Student: The target is the Peptidase M15A C-terminal domain-containing protein from Sphingomonas lacunae: MKLVKEEAIPAVGRVEVASAFRLEALNACSKGASNSRHLTFAALDLIPLDQPDTVTSFTKLCARWRQAGARSKWGLGAYYDPAKPQHNQVARFHVDGTGWRTWGFSYGRASSGCNSL

The starting minibinder is: SKLRRLRRLARRQRRNIEKLARGEISDGEFERRFERVMRGVVDIDPQEVQAFGDLPTLLYLIEQETDPALKQAYISAFLQEFERGMAEALAAA

The predicted pose of the binder on its target:
Amino acid sequence: MKLVKEEAIPAVGRVEVASAFRLEALNACSKGASNSRHLTFAALDLIPLDQPDTVTSFTKLCARWRQAGARSKWGLGAYYDPAKPQHNQVARFHVDGTGWRTWGFSYGRASSGCNSL
Amino acid sequence: SKLRRLRRLARRQRRNIEKLARGEISDGEFERRFERVMRGVVDIDPQEVQAFGDLPTLLYLIEQETDPALKQAYISAFLQEFERGMAEALAAA
Repeated sequence: MKLVKEEAIPAVGRVEVASAFRLEALNACSKGASNSRHLTFAALDLIPLDQPDTVTSFTKLCARWRQAGARSKWGLGAYYDPAKPQHNQVARFHVDGTGWRTWGFSYGRASSGCNSL
Repeated sequence: SKLRRLRRLARRQRRNIEKLARGEISDGEFERRFERVMRGVVDIDPQEVQAFGDLPTLLYLIEQETDPALKQAYISAFLQEFERGMAEALAAA
């Protein structure tokens, strides 16, 4: 995935792929070739390997994500909650290329770890 | 119990997905309801969110899609992935 190579790795160094999500679905064909496309996306859950702790990982990821801006189309799942340290044992983050946005544990903008970093 | 709470959240979200597919609620209302369901899941066990990792991507695709047939296909994919993730969460409980 291009975003991993161009954004995530520059931000936090090496990463382990914890999960890979791919969706391929065949659209029902309609008259006209443009409606015969597969529905596809790719998304990854990643864990930084080179950072000392989760707060450092998410600080760097969030800073890079802010710099990347809307043209990057970088969707960032920042699963970090400073109010619940027990949730922050692993710096798992999510990457997709569908649009520049961020979320956290509740899958909405308000829960993004980037809000506090 | 943890299982009963998860099953209740699963039923609630299935109904939300069905309403979205029938056009009975807007994309924005669906997103608000999904966030409430996921807050409930996280309150039970934050590790369970890992089972639903592709749903934020699918939600965004639903919201951006203007072709009704493709939008319905994304909603169907959302349901499939939600059921897969919930089955995984229930098995772990």

All structures and binding outcomes here are computed predictions, not measurements.

In the first round, is predicted binding preserved, improved or reduced by Q50R+F52L in the binder's helix 3?

Tutor: Preserved, so the starting design remains the baseline. Q50 hydrogen bonds to the target's R92. R50 still lies against that residue, but trades the bond for a close approach of like charges. L52 keeps both the side-chain contact and the backbone hydrogen bond that F52 makes with target Y107.

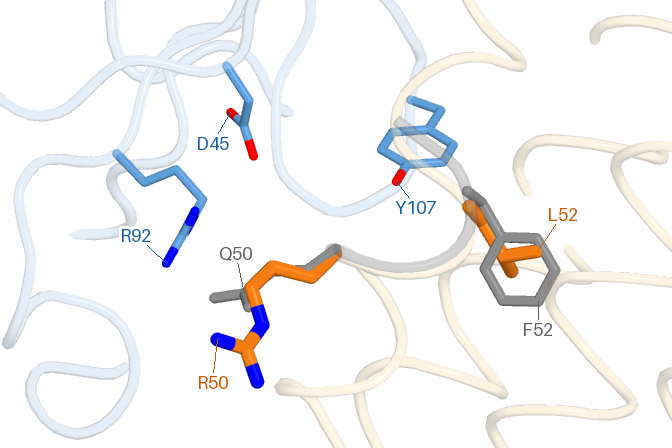
Q50R+F52L beside target D45, R92 and Y107, with old side chains in gray, new ones in orange and target residues in blue. Dashes in these pictures mark polar contacts in a single prediction; the description keeps to bonds found in a majority of the models.

Student: Is V42L+L58F expected to enhance or reduce affinity?

Tutor: Expected to reduce it. In the baseline, V42 in helix 2 meets target F105, and L58 in helix 3 rests against target L23 and F41. The model cannot place the variant reliably, so its contacts are unknown. Both replacements are larger and may crowd these hydrophobic spots, but neither can be blamed alone.

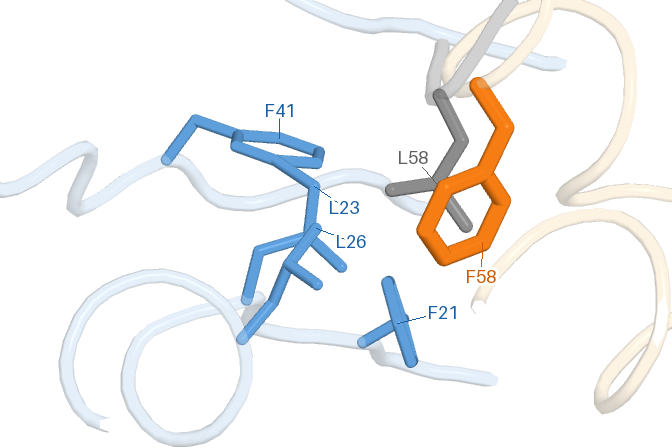
L58F with target F21, L23, L26 and F41.

Student: Is the Q50S+Y60F variant predicted to hold onto the target as well as the baseline?

Tutor: Yes, about as well, and the baseline stays. The short S50 loses the hydrogen bond to target R92 and only grazes it and D45. F60 covers target T98, G99 and R101 just as Y60 does. Apparently neither the glutamine's bond nor the tyrosine's hydroxyl is essential.

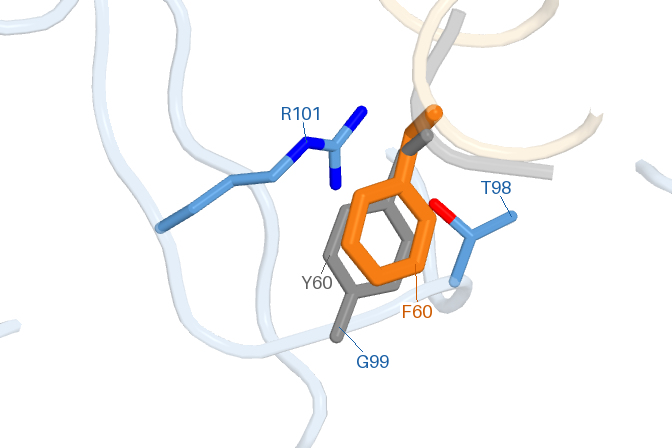
Y60F with target T98, G99 and R101.

Student: What does D54I do to predicted binding?

Tutor: It improves it greatly and becomes the baseline. Both side chains sit in helix 3 against target F21 and F41, so the partners are unchanged and the difference is probably chemical. Pressing aspartate against aromatic rings strips water from a charge without compensation, whereas isoleucine offers them a matching nonpolar surface.

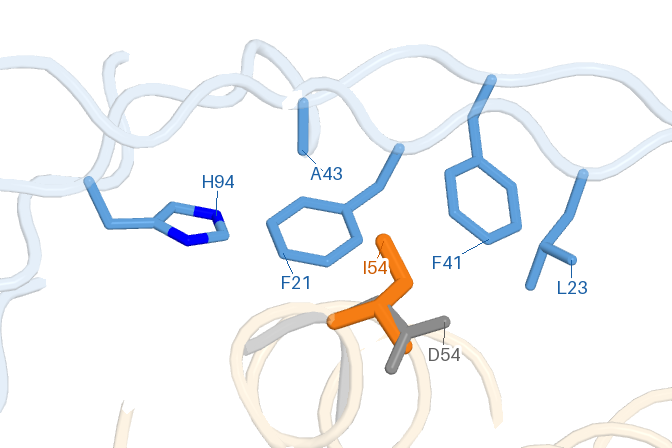
D54I with target F21, L23, F41, A43 and H94.

Student: Should we expect P56M+Y74W to raise or lower affinity?

Tutor: To lower it sharply, so both are dropped. P56 nestles against target W103 and Y107 while its backbone hydrogen bonds to R101, and Y74 in helix 4 touches target L39. No trustworthy arrangement emerges for the variant. Methionine may fit poorly in the compact proline's place, or tryptophan may be too bulky; the pair leaves that open.

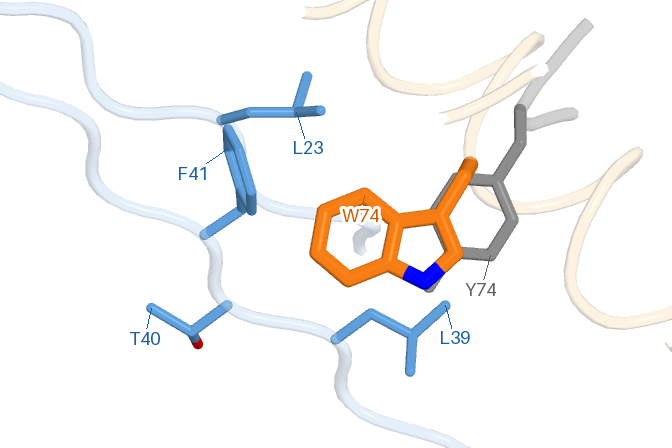
Y74W with target L23, L39, T40 and F41.

Student: With Q50F, does the modelled binder hold on as well as before?

Tutor: No, far less well, and the baseline stands. Q50 lies against target R92, but the binder shifts and F50 merely brushes target Y107. In helix 2, M38 loses target S106 and Y107, and R39 loses S106, while E31 picks up S106 and the backbone of G108. In this setting, the ring seems to find no good seat.

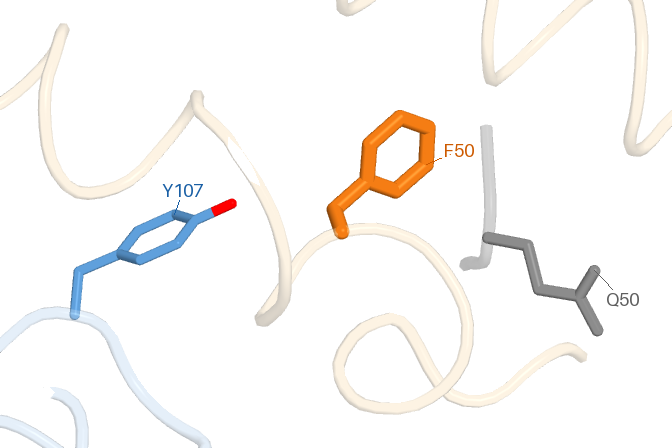
Q50F near target Y107, with the old binder laid onto the new pose.

Student: Is predicted binding preserved, improved or reduced following F52V?

Tutor: Reduced, so F52 stays. Valine keeps the contact and backbone hydrogen bond with target Y107, and binder T57 even gains target T98, so the contacts don't explain the loss. Leucine was tolerated here alongside Q50R. Perhaps valine, which branches right beside the backbone, suits the helix less well.

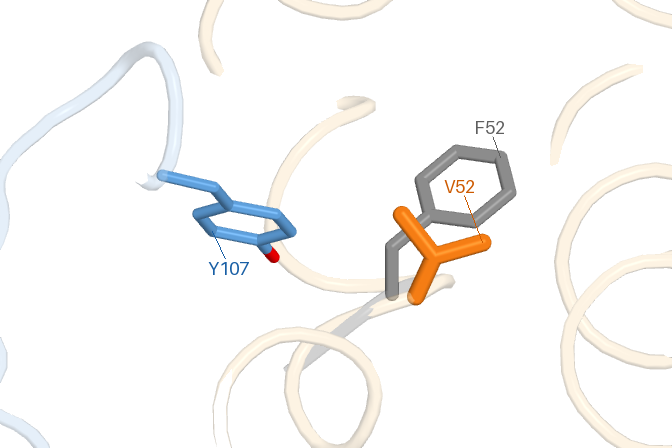
F52V beside target Y107.

Student: Is V42Y+E81R expected to be affinity-enhancing or affinity-reducing?

Tutor: Expected to be enhancing, and both mutations enter the baseline. V42 reaches only target F105. Y42 keeps that, extends to target D81, K84 and H87, and hydrogen bonds to D81, a good match for a ring with a polar tip. In helix 4, the binder's E81 has no lasting partner, whereas R81 hydrogen bonds to the backbone of target R22. Either or both may account for the gain, which comes despite F52 losing its backbone bond to target Y107.

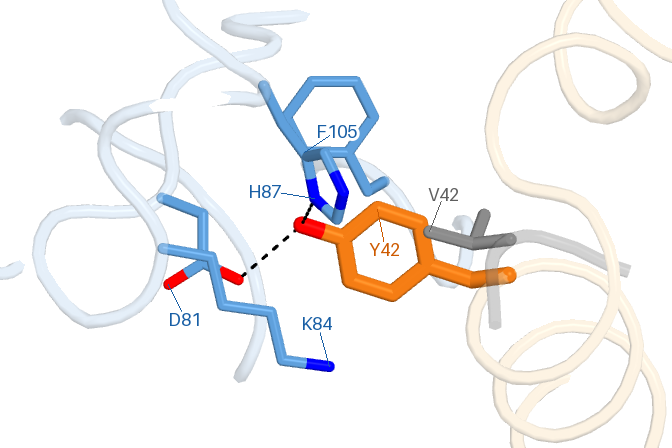
V42Y with target D81, K84, H87 and F105.

Student: Does E65A+A73G keep its predicted hold on the target?

Tutor: Yes, about equally, so the baseline is unchanged. E65, in a binder loop, only skims target R37, and A73 in helix 4 only skims target L26. Their smaller replacements make no persistent contact, which suggests these fringe positions contribute little.

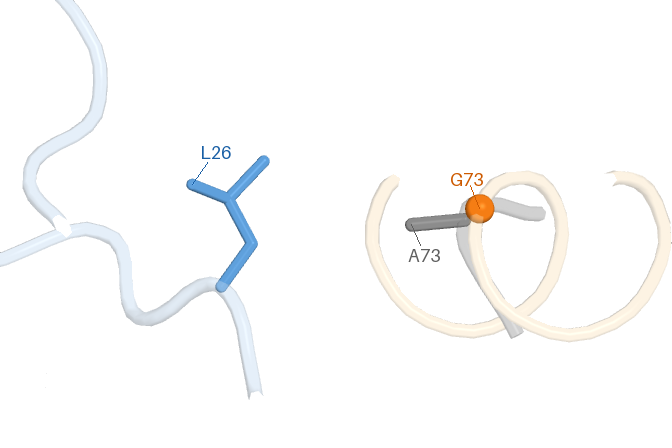
A73G near target L26.

Student: How does predicted binding respond to Y42V+I54D?

Tutor: It is greatly reduced, so Y42 and I54 remain. Valine retains target F105 but gives up D81, K84 and H87, and aspartate puts a charge back against target F21. Binder E35 also loses target S106, and G53 loses its backbone bond to target Y107. R81 is still present, so it evidently cannot make up for the two reversions together.

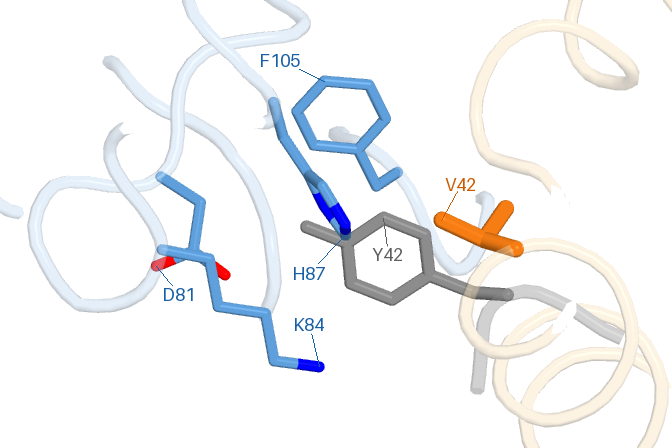
Y42V with target D81, K84, H87 and F105.

Student: Is F52I expected to strengthen or weaken binding?

Tutor: Expected to weaken it greatly, and it is dropped. F52 leans on target Y107, while the isoleucine variant has no dependable placement from which to read contacts. Isoleucine shares valine's early branching and leucine does not, so I infer that shape matters here, beyond being hydrophobic.

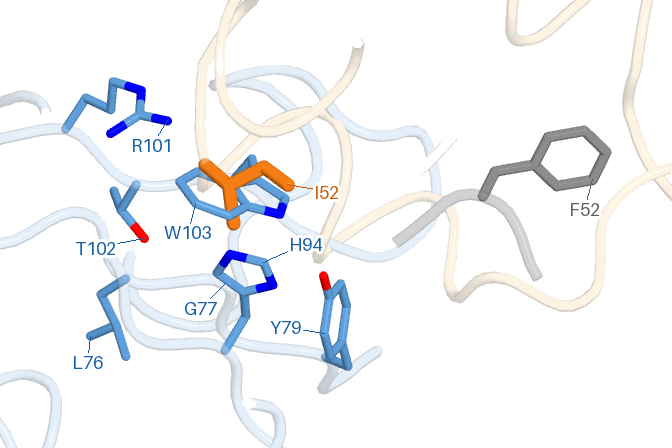
F52I laid onto the earlier design's pose, with target residues including Y79, H94, R101 and W103.

Student: Is Q50F+R84E predicted to hold on as well as the baseline?

Tutor: Yes, and even better, so this is the new baseline. Where Q50 touches only target R92, F50 lies against Y79, R92 and F105, giving the ring aromatic neighbors and an arginine to rest on. Position 84 in the binder's helix 4 has no stable target contact before or after.

Student: Why does F50 behave differently from last time?

Tutor: Its surroundings differ: the binder now has Y42 and R81, as well as E84. Y42 also touches target F105 and may steady an arrangement that accommodates the ring. That is an inference, and R84E could contribute through overall charge or helix stability.

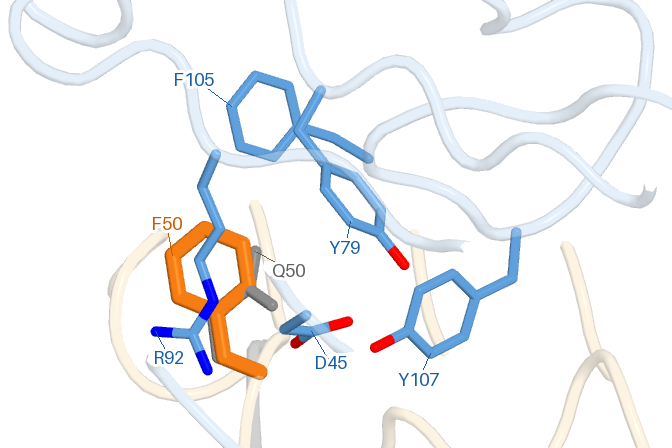
Q50F with target D45, Y79, R92, F105 and Y107.

Student: Is modelled binding preserved, improved or reduced after I54M+T57R?

Tutor: Greatly reduced, and neither is kept. M54 retains target F21 and adds A43 and H94. T57 hydrogen bonds to target H94 and D96, whereas R57 loses those bonds, lies against W103 and brings its positive charge near target R101. The binder shifts, parting F50 from target F105 and R81 from the backbone of target R22. Arginine looks the likelier cause, though it is not tested alone.

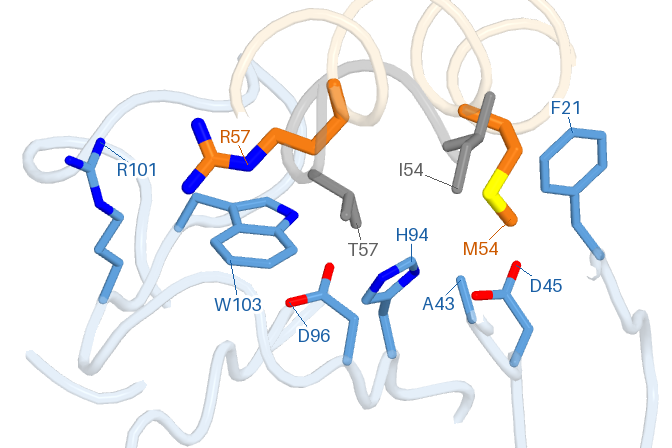
I54M+T57R with target F21, A43, H94, D96, R101 and W103.

Student: Is Y74F expected to enhance or reduce affinity?

Tutor: Expected to do neither, so Y74 stays. In this baseline it only grazes target F41, while F74 settles against target A25 and L39. Binder E65 gains a salt bridge to target R37, and L61 loses target T98. These exchanges seem to balance, and the hydroxyl appears dispensable.

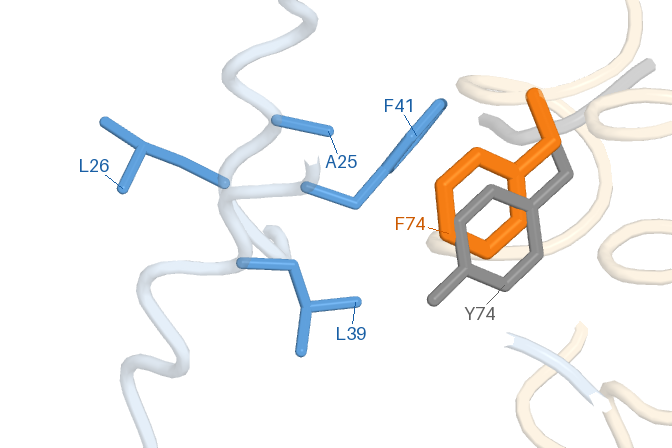
Y74F with target A25, L26, L39 and F41.

Student: Does the P46H variant still hold on as well in the prediction?

Tutor: Yes, just about as well, leaving the baseline as it is. P46 in helix 3 touches target H87, and histidine adds F105. Further along that helix, G53 and P56 lose their backbone bonds to target H94 and R101, and T57 no longer rests against D96. The added contact may be offset by those losses.

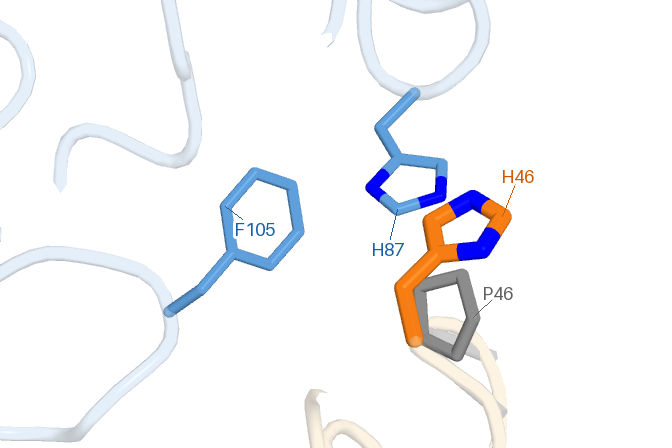
P46H with target H87 and F105.

Student: Is predicted binding preserved, improved or reduced with F34Y+F50D?

Tutor: Greatly reduced, and both are discarded. F34 in helix 2 rests on target Y107, which Y34 scarcely reaches. D50 hydrogen bonds to Y107 but abandons the pocket of target Y79, R92 and F105. The binder shifts, and E35, G53 and R81 lose their links to target S106, H94 and R22, respectively. A small charged group is probably a poor substitute for the seated ring, although F34Y may share the blame.

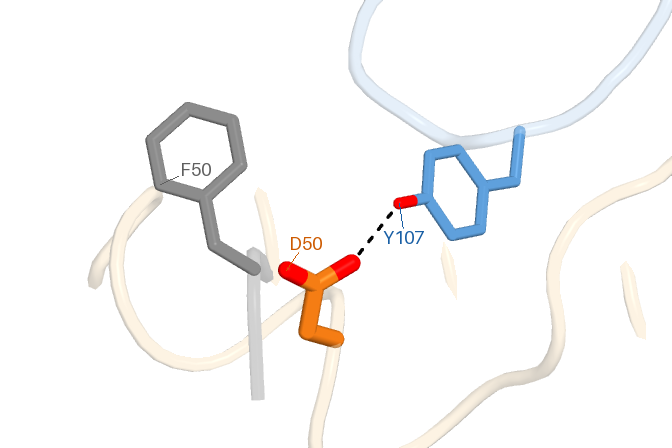
F50D near target Y107, with the old binder laid onto the new pose.

Student: Which design comes out best overall?

Tutor: The one carrying V42Y+Q50F+D54I+E81R+R84E. It is predicted to bind far better than the start, with a confidently modelled interface.

Its sequence is: SKLRRLRRLARRQRRNIEKLARGEISDGEFERRFERVMRGVYDIDPQEVFAFGILPTLLYLIEQETDPALKQAYISAFLQRFEEGMAEALAAA

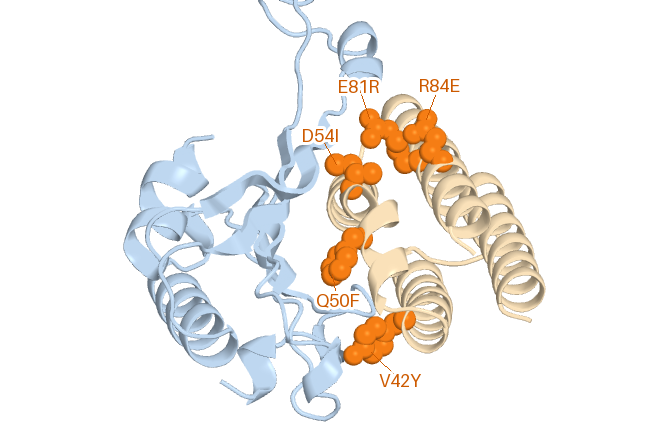
The whole final complex, with the target in pale blue, the binder in pale orange and side chains that differ from the start as orange spheres.

Student: So what does this target want from a binder?

Tutor: The predictions favor a largely nonpolar helix 3 with well-placed hydrogen bonds. The clearest preference is isoleucine over aspartate at 54, against target F21. They also favor keeping small residues nearby: G53 bonds through its backbone to target H94 and Y107, P56 fits against W103 and Y107, and T57 bonds to H94 and D96. The binder's F34, M38, V49 and F52 gather around target Y107, while L58, Y60 and L61 cover target L23, F41 and the T98 loop.

The favored combination adds tyrosine at 42 for target D81, H87 and F105, and arginine at 81 for the backbone of target R22. Phenylalanine at 50 suits target Y79, R92 and F105, but only in that later setting. Positions 46, 60, 65, 73 and 74 tolerate the replacements tried.

The predictions argue against aspartate at 54 and against valine or isoleucine at 52. Less certainly, since these come in pairs, they disfavor aspartate at 50, a positive charge at 57 near target R101, and extra bulk at 56 or 58.